Mutating a nanobody against a SufE family protein

The target is a SufE family protein from Gammaproteobacteria: MSNPANAPGNDCHPDIDQVQDQIVDEFSLFDDWLDRYQYIIDLGRKLEPLNDEQMRDEDLLPGCQSSVWLHASGNADLLEFKANSDAAIVSGLIYLLLRVYSGRSAREIIESEPRFVTELGLGQHLSATRANGLRAMLEAIQTHAREALRHERN

The starting nanobody, with both chains numbered sequentially: EVQLVESGGGLVQPGGSLRLSCAASGSLFDIDFKAWYRQAPGKGRELVAGIFPSGNTEYADSVKGRFTISRDNAKNTLYLQMNSLRPEDTAVYYCAFYEVNDDRLKIVDYWGQGTLVTVSS

Every structure and outcome here reflects a prediction model's view of the interface, and none is a lab measurement.

The first variant mutates the binder from F to S at position 33 (CDR1), N to S at 56 (CDR2) and Y to L at 98 (CDR3). F33 and Y98 rest against target L34, while N56 grazes target Q124 and H125. Carrying these mutations, the binder is predicted to bind far worse than the starting design, which remains the incumbent. No reliable pose emerges, perhaps because L34 loses both aromatic partners.

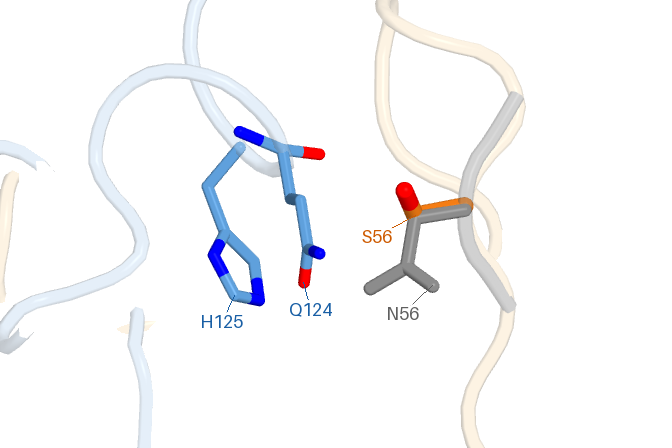
N to S at position 56, overlaid on the earlier pose near target Q124 and H125, with the old side chain gray, the new one orange and target residues blue. Throughout, dashed lines are the polar contacts of just the one model drawn; the discussion ignores those that don't recur across predictions.

Next come F to Y at position 33, E to L at 58 and K to Y at 106. F33 meets target L34, E58 brushes target H125, and K106 skims target Q38, I41 and R45. This variant, set against the incumbent, is a far weaker predicted binder. Its placement is uncertain, so contacts cannot identify the cause.

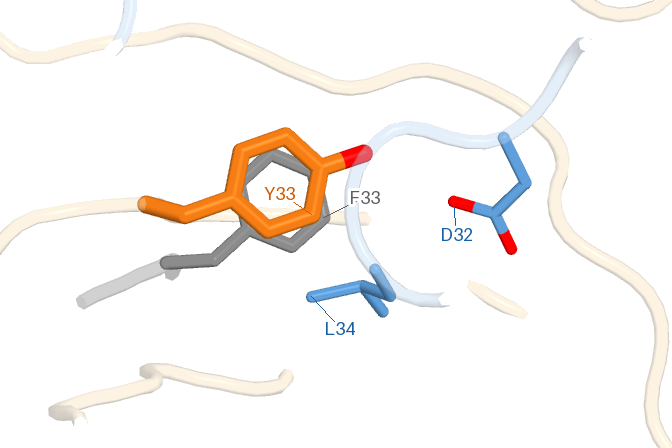
F to Y at position 33, with target D32 and L34.

Now take F to Y at position 52, D to E at 102 and K to R at 106. F52 lies against target W33 and H125, D102 touches target A87 and hydrogen-bonds to the A88 backbone, and K106 is peripheral. With these mutations, the modelled complex seems far more tightly bound, and the variant becomes the incumbent. Y52 keeps its partners, E102 keeps the hydrogen bond, and R106 stays marginal. Elsewhere, binder D32 gains a hydrogen bond to target Y37, V100 reaches Y37, and S54 meets target H125. These conservative swaps may improve the overall seating, though none is isolated.

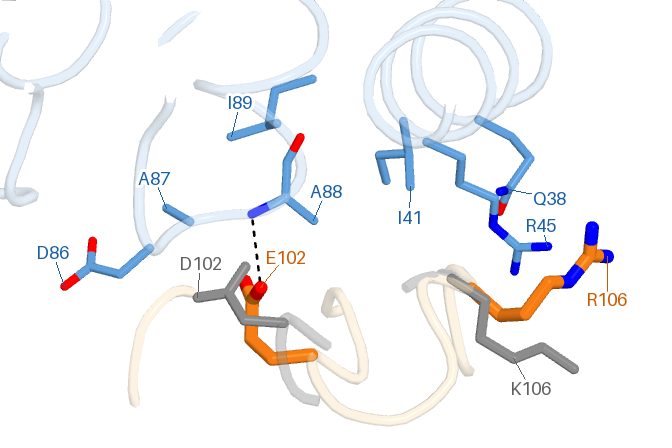
D to E at position 102 and K to R at 106, with target Q38, R45, A87 and A88.

The next mutations are D to L at position 32, N to E at 56 and Y to F at 98. Binder D32 packs and hydrogen-bonds with target Y37, N56 bonds to the target Q124 backbone, and Y98 covers target L34. Carrying them, the binder is expected to bind far worse than the incumbent. There is no dependable pose, and lost hydrogen bonding is only one possible cause.

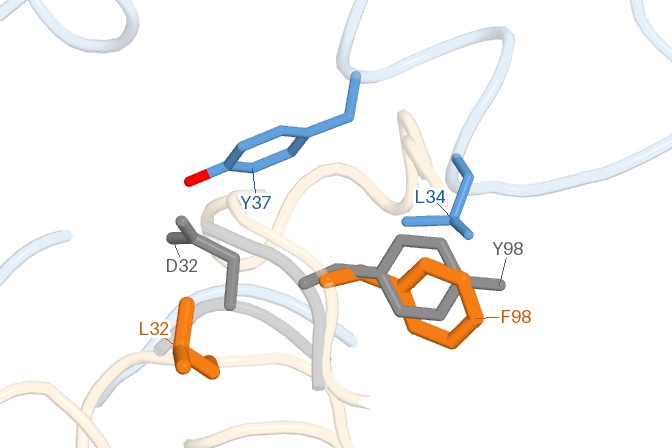
D to L at position 32 and Y to F at 98, overlaid on the earlier pose beside target L34 and Y37.

Another variant combines D to L at position 32 and N to E at 56 with F to S at 29. Binder D32 and N56 hold target Y37 and Q124 as before, and F29 has no lasting contact. Set against the incumbent, this is a stronger predicted binder, and it takes over. L32 packs between target Y37 and I89, a plausible home for a greasy side chain, E56 leans on Q124, and S29 stays clear. Binder Y52 gains Y37 and S54 shifts its packing from target H125 to Q124, while V100 loses Y37 and I107 loses target L34. Given the previous variant, either Y98's hydroxyl matters, S29 helps indirectly, or both.

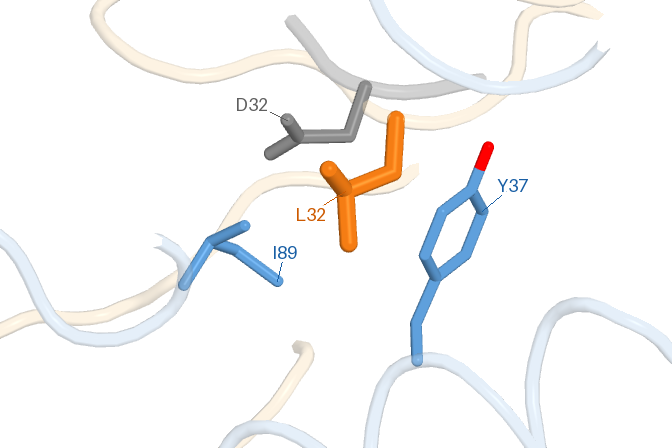
D to L at position 32, with target Y37 and I89.

Then come Y to F at position 52, V to F at 100 and E to P at 102. Y52 touches target W33, Y37 and H125, V100 meets target I41 and I89, and E102 sits on target A87 and A88, bonding to the latter's backbone. With these mutations, the predicted complex seems far more loosely bound. F52 loses Y37, F100 trades I89 for A88, and P102, which cannot donate a hydrogen bond, disengages. Binder L32 also leaves I89, so the damage probably spreads across loops.

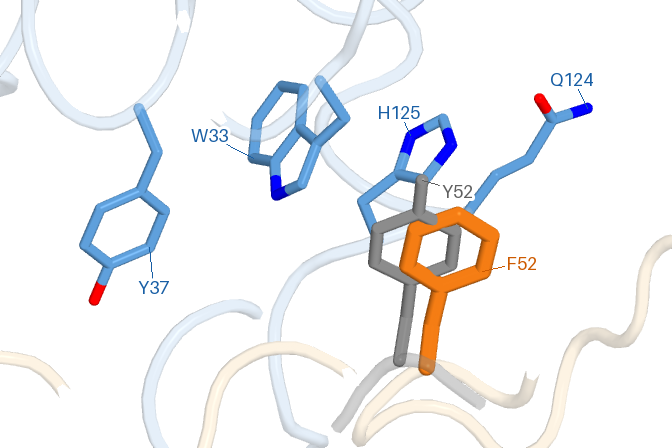
Y to F at position 52, with target W33, Y37, Q124 and H125.

Consider D to Y at position 30, F to M at 33 and R to K at 106. D30 forms a salt bridge with target R130, F33 covers target L34, and R106 grazes target Q38 and R45. Carrying these, the binder is predicted to bind about like the incumbent, which stays. Y30 packs against target I89, S127 and R130 and bonds to the S127 backbone, possibly compensating for the salt bridge. M33 still covers L34, suggesting a ring is optional there, and K106 remains marginal.

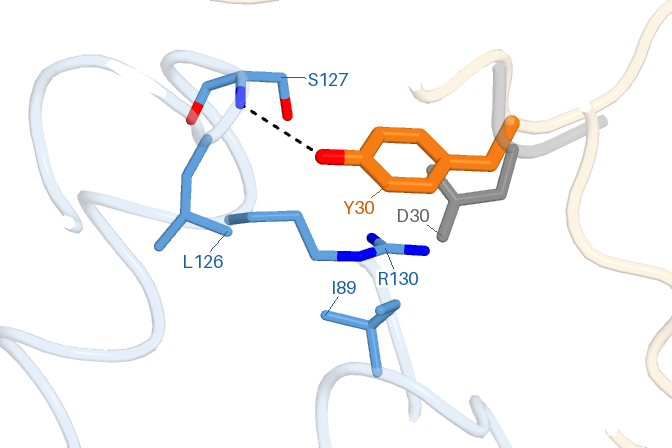
D to Y at position 30, with target I89, S127 and R130.

The following variant has D to S at position 30, P to L at 53 and S to N at 54. D30 pairs with target R130, P53 rests on target S127, and S54 touches target Q124 and bonds to its backbone. Set against the incumbent, it is a far weaker predicted binder. L53 and N54 keep those contacts, N54 adds target H125, and binder E56 swaps Q124 for a hydrogen bond to H125. S30, however, holds nothing. The uncompensated salt bridge may be the cost, as may losing proline's rigidity.

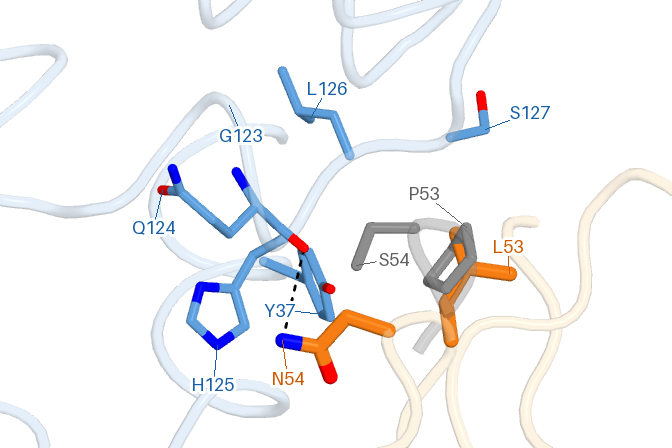
S to N at position 54 and P to L at 53, with target Q124, H125 and S127.

Next are Y to T at position 52, E to Y at 102 and L to Y at 105. Y52 spans target W33, Y37 and H125, and E102 holds target A87 and A88. L105 packs against target R45, its backbone bonding to R45 and Q38. With these mutations, the modelled complex seems far looser. No trustworthy pose results, though threonine is probably too small to replace the ring at 52.

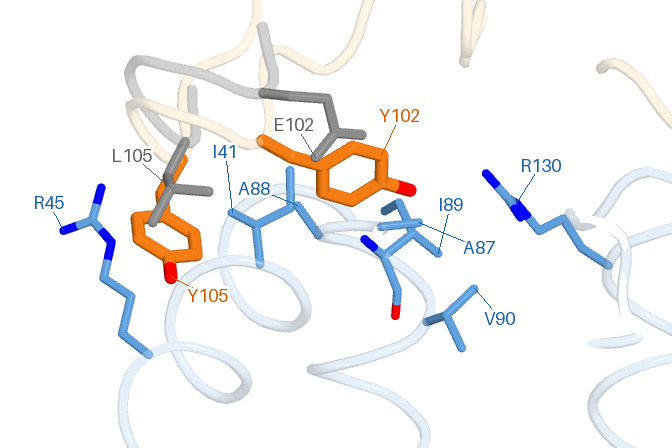
L to Y at position 105 and E to Y at 102, overlaid on the earlier pose near target I41, R45, A87 and A88.

Within CDR3, take Y to H at position 98, V to L at 100 and L to E at 105. The old residues touch target L34, I41 with I89, and Q38 with R45, respectively. Carrying these mutations, the binder is expected to bind far worse than the incumbent. It finds no convincing pose, perhaps because polar groups replace packing surfaces at 98 and 105.

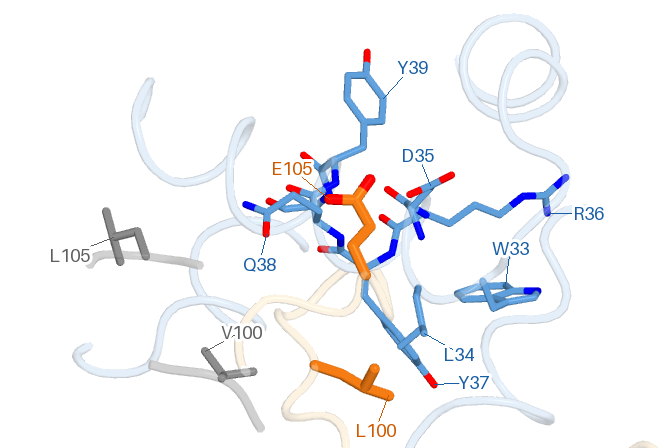
L to E at position 105 and V to L at 100, overlaid on the earlier pose with target L34, Y37 and Q38.

Now come E to H at position 56, V to L at 100 and L to F at 105. E56 leans on target Q124, V100 on target I41 and I89, and L105 on target R45. This variant, set against the incumbent, is a stronger predicted binder and replaces it. H56 adds target H125, and L100 keeps valine's partners. F105 spreads over I41, R45 and target A88, keeping the backbone bond to target Q38 but losing that to R45. Fuller nonpolar coverage is a likely reason, though the mutations share the credit.

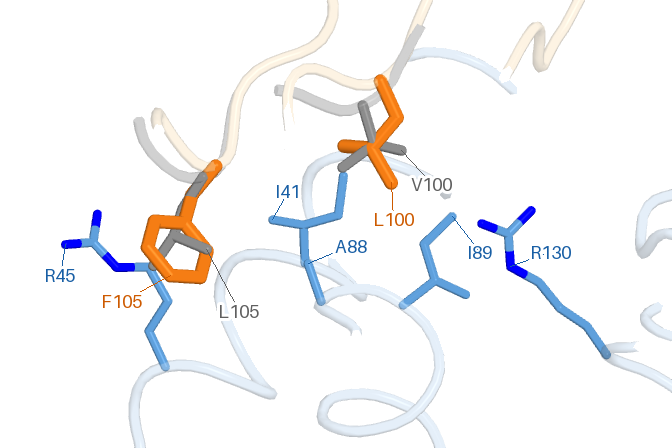
L to F at position 105 and V to L at 100, with target I41, R45, A88 and I89.

The next set is Y to K at position 52, F to W at 105 and R to E at 106. Y52 spans target W33, Y37 and H125, and F105 covers target I41, R45 and A88. R106 now pairs with target D42, close to the like-charged R45. With these mutations, the predicted complex seems far more loosely bound. W105 extends to target G44 and S91, but K52 retains only H125, which binder H56 loses, and E106 gives up the salt bridge. The extra reach apparently cannot offset those losses.

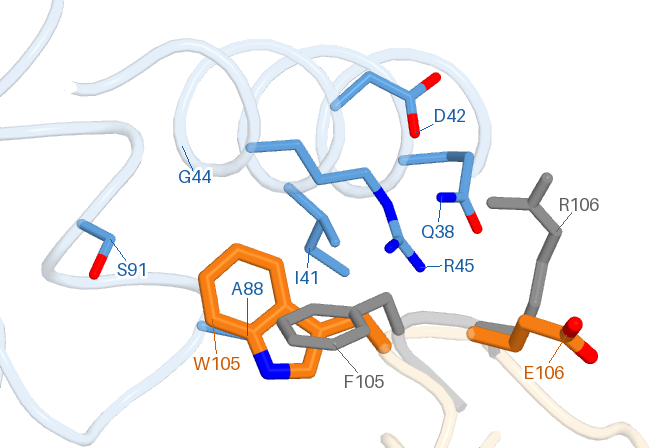
F to W at position 105 and R to E at 106, with target Q38, I41, D42, R45 and A88.

Then take D to L at position 30, Y to L at 98 and L to I at 100. D30 pairs with target R130, Y98 covers target L34, and L100 meets target I41 and I89. Carrying these, the binder is predicted to bind far worse than the incumbent. L98 and I100 keep the same partners, but L30 makes no lasting contact and binder L32 slips off I89. An unattended R130 may again contribute, as may losing Y98.

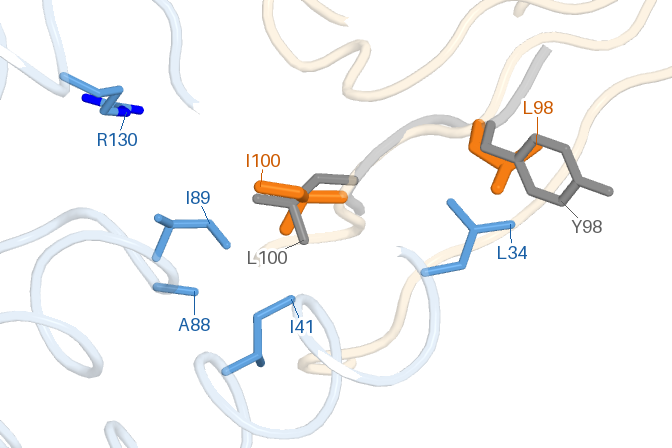
L to I at position 100 and Y to L at 98, with target L34, I41 and I89.

Another variant has F to N at position 33, L to F at 100 and F to A at 105. F33 covers target L34, while L100 and F105 surround target I41. Set against the incumbent, it is a far weaker predicted binder. The pose is unresolved, plausibly because N33 and A105 strip away hydrophobic packing.

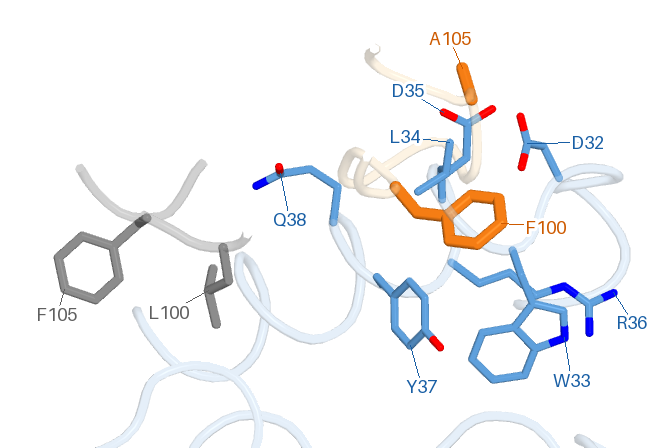
L to F at position 100 and F to A at 105, overlaid on the earlier pose with target W33, L34, Y37 and Q38.

Consider L to F at position 32, Y to H at 52 and S to E at 54. L32 and Y52 share target Y37, and S54 bonds to the target Q124 backbone. With these mutations, the modelled complex seems far looser. Without a credible pose, crowding at 32 or 54 is only a guess.

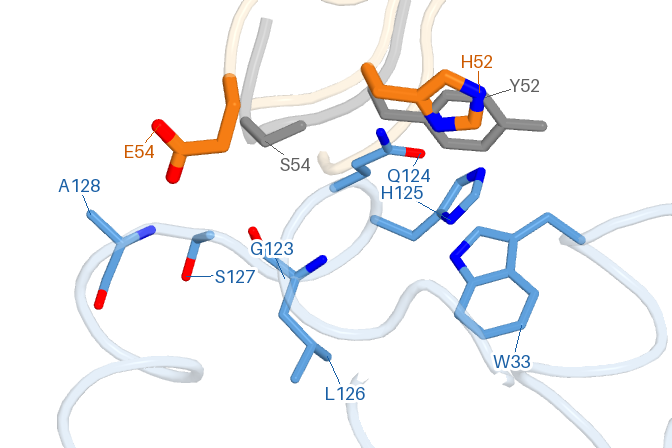
S to E at position 54 and Y to H at 52, with target W33, Q124 and H125.

Next come P to M at position 53, S to R at 54 and R to H at 106, whose old residues engage target S127, Q124 and D42 respectively. Carrying these, the binder is expected to bind far worse than the incumbent. No pose is dependable, but long side chains may fit poorly at this CDR2 turn.

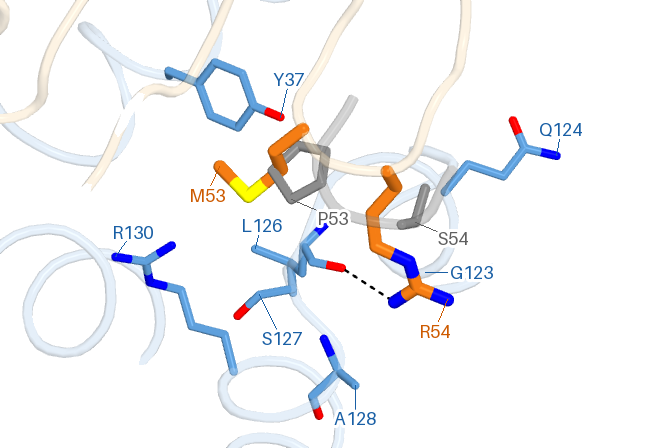
S to R at position 54 and P to M at 53, with target Q124, S127 and R130.

Now take D to E at position 30, F to A at 33 and F to L at 105. D30 pairs with target R130, F33 covers target L34, and F105 covers target I41, R45 and A88. This variant, set against the incumbent, is a weaker predicted binder. E30 preserves the salt bridge, but A33 hardly reaches L34 and L105 loses A88. Binder L32, Y52 and S54 also shed contacts, so thinner packing is the likely cause.

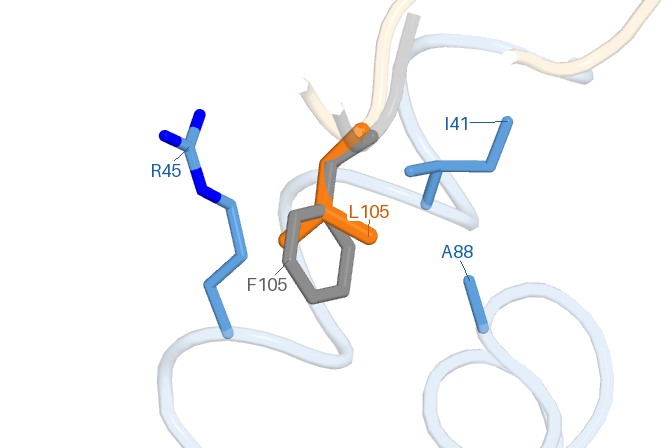
F to L at position 105, with target I41, R45 and A88.

The best design overall has a confidently modelled interface and is predicted to bind far better than the start. It carries S29, L32, Y52, H56, L100, E102, F105 and R106: EVQLVESGGGLVQPGGSLRLSCAASGSLSDILFKAWYRQAPGKGRELVAGIYPSGHTEYADSVKGRFTISRDNAKNTLYLQMNSLRPEDTAVYYCAFYELNEDRFRIVDYWGQGTLVTVSS

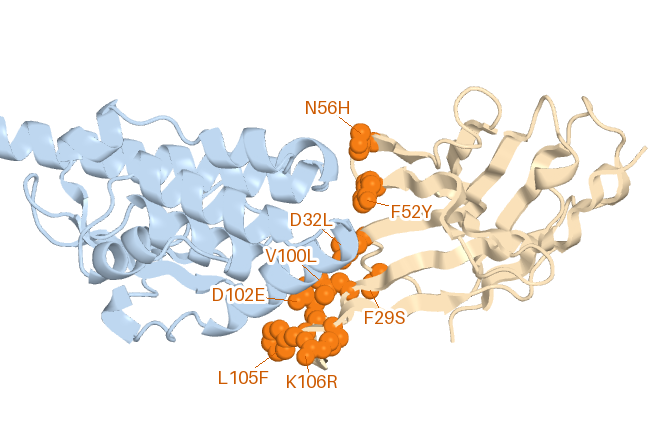
The final complex, with the target pale blue, the binder pale orange and side chains differing from the start as orange spheres.

The predictions favor broad nonpolar coverage of the target's W33, L34, Y37, I41 and I89. On the binder, that means F or perhaps M at 33, tyrosine at 52 and 98, leucine at 32 and 100, and F at 105. The unchanged I107 also packs here and bonds through its backbone to target Q38.

Around that core, they favor an acid at binder position 30 for target R130, or a tyrosine that packs there instead. Position 102 suits E bonding to the target A88 backbone, 106 suits a basic residue near target D42, and P53, S54 and H56 fit the target's Q124 to S127 stretch. The predictions argue against small or polar residues at 33, replacing either tyrosine, enlarging 53 or 54, and phenylalanine at 100. Since mutations always come in groups, each preference is an inference.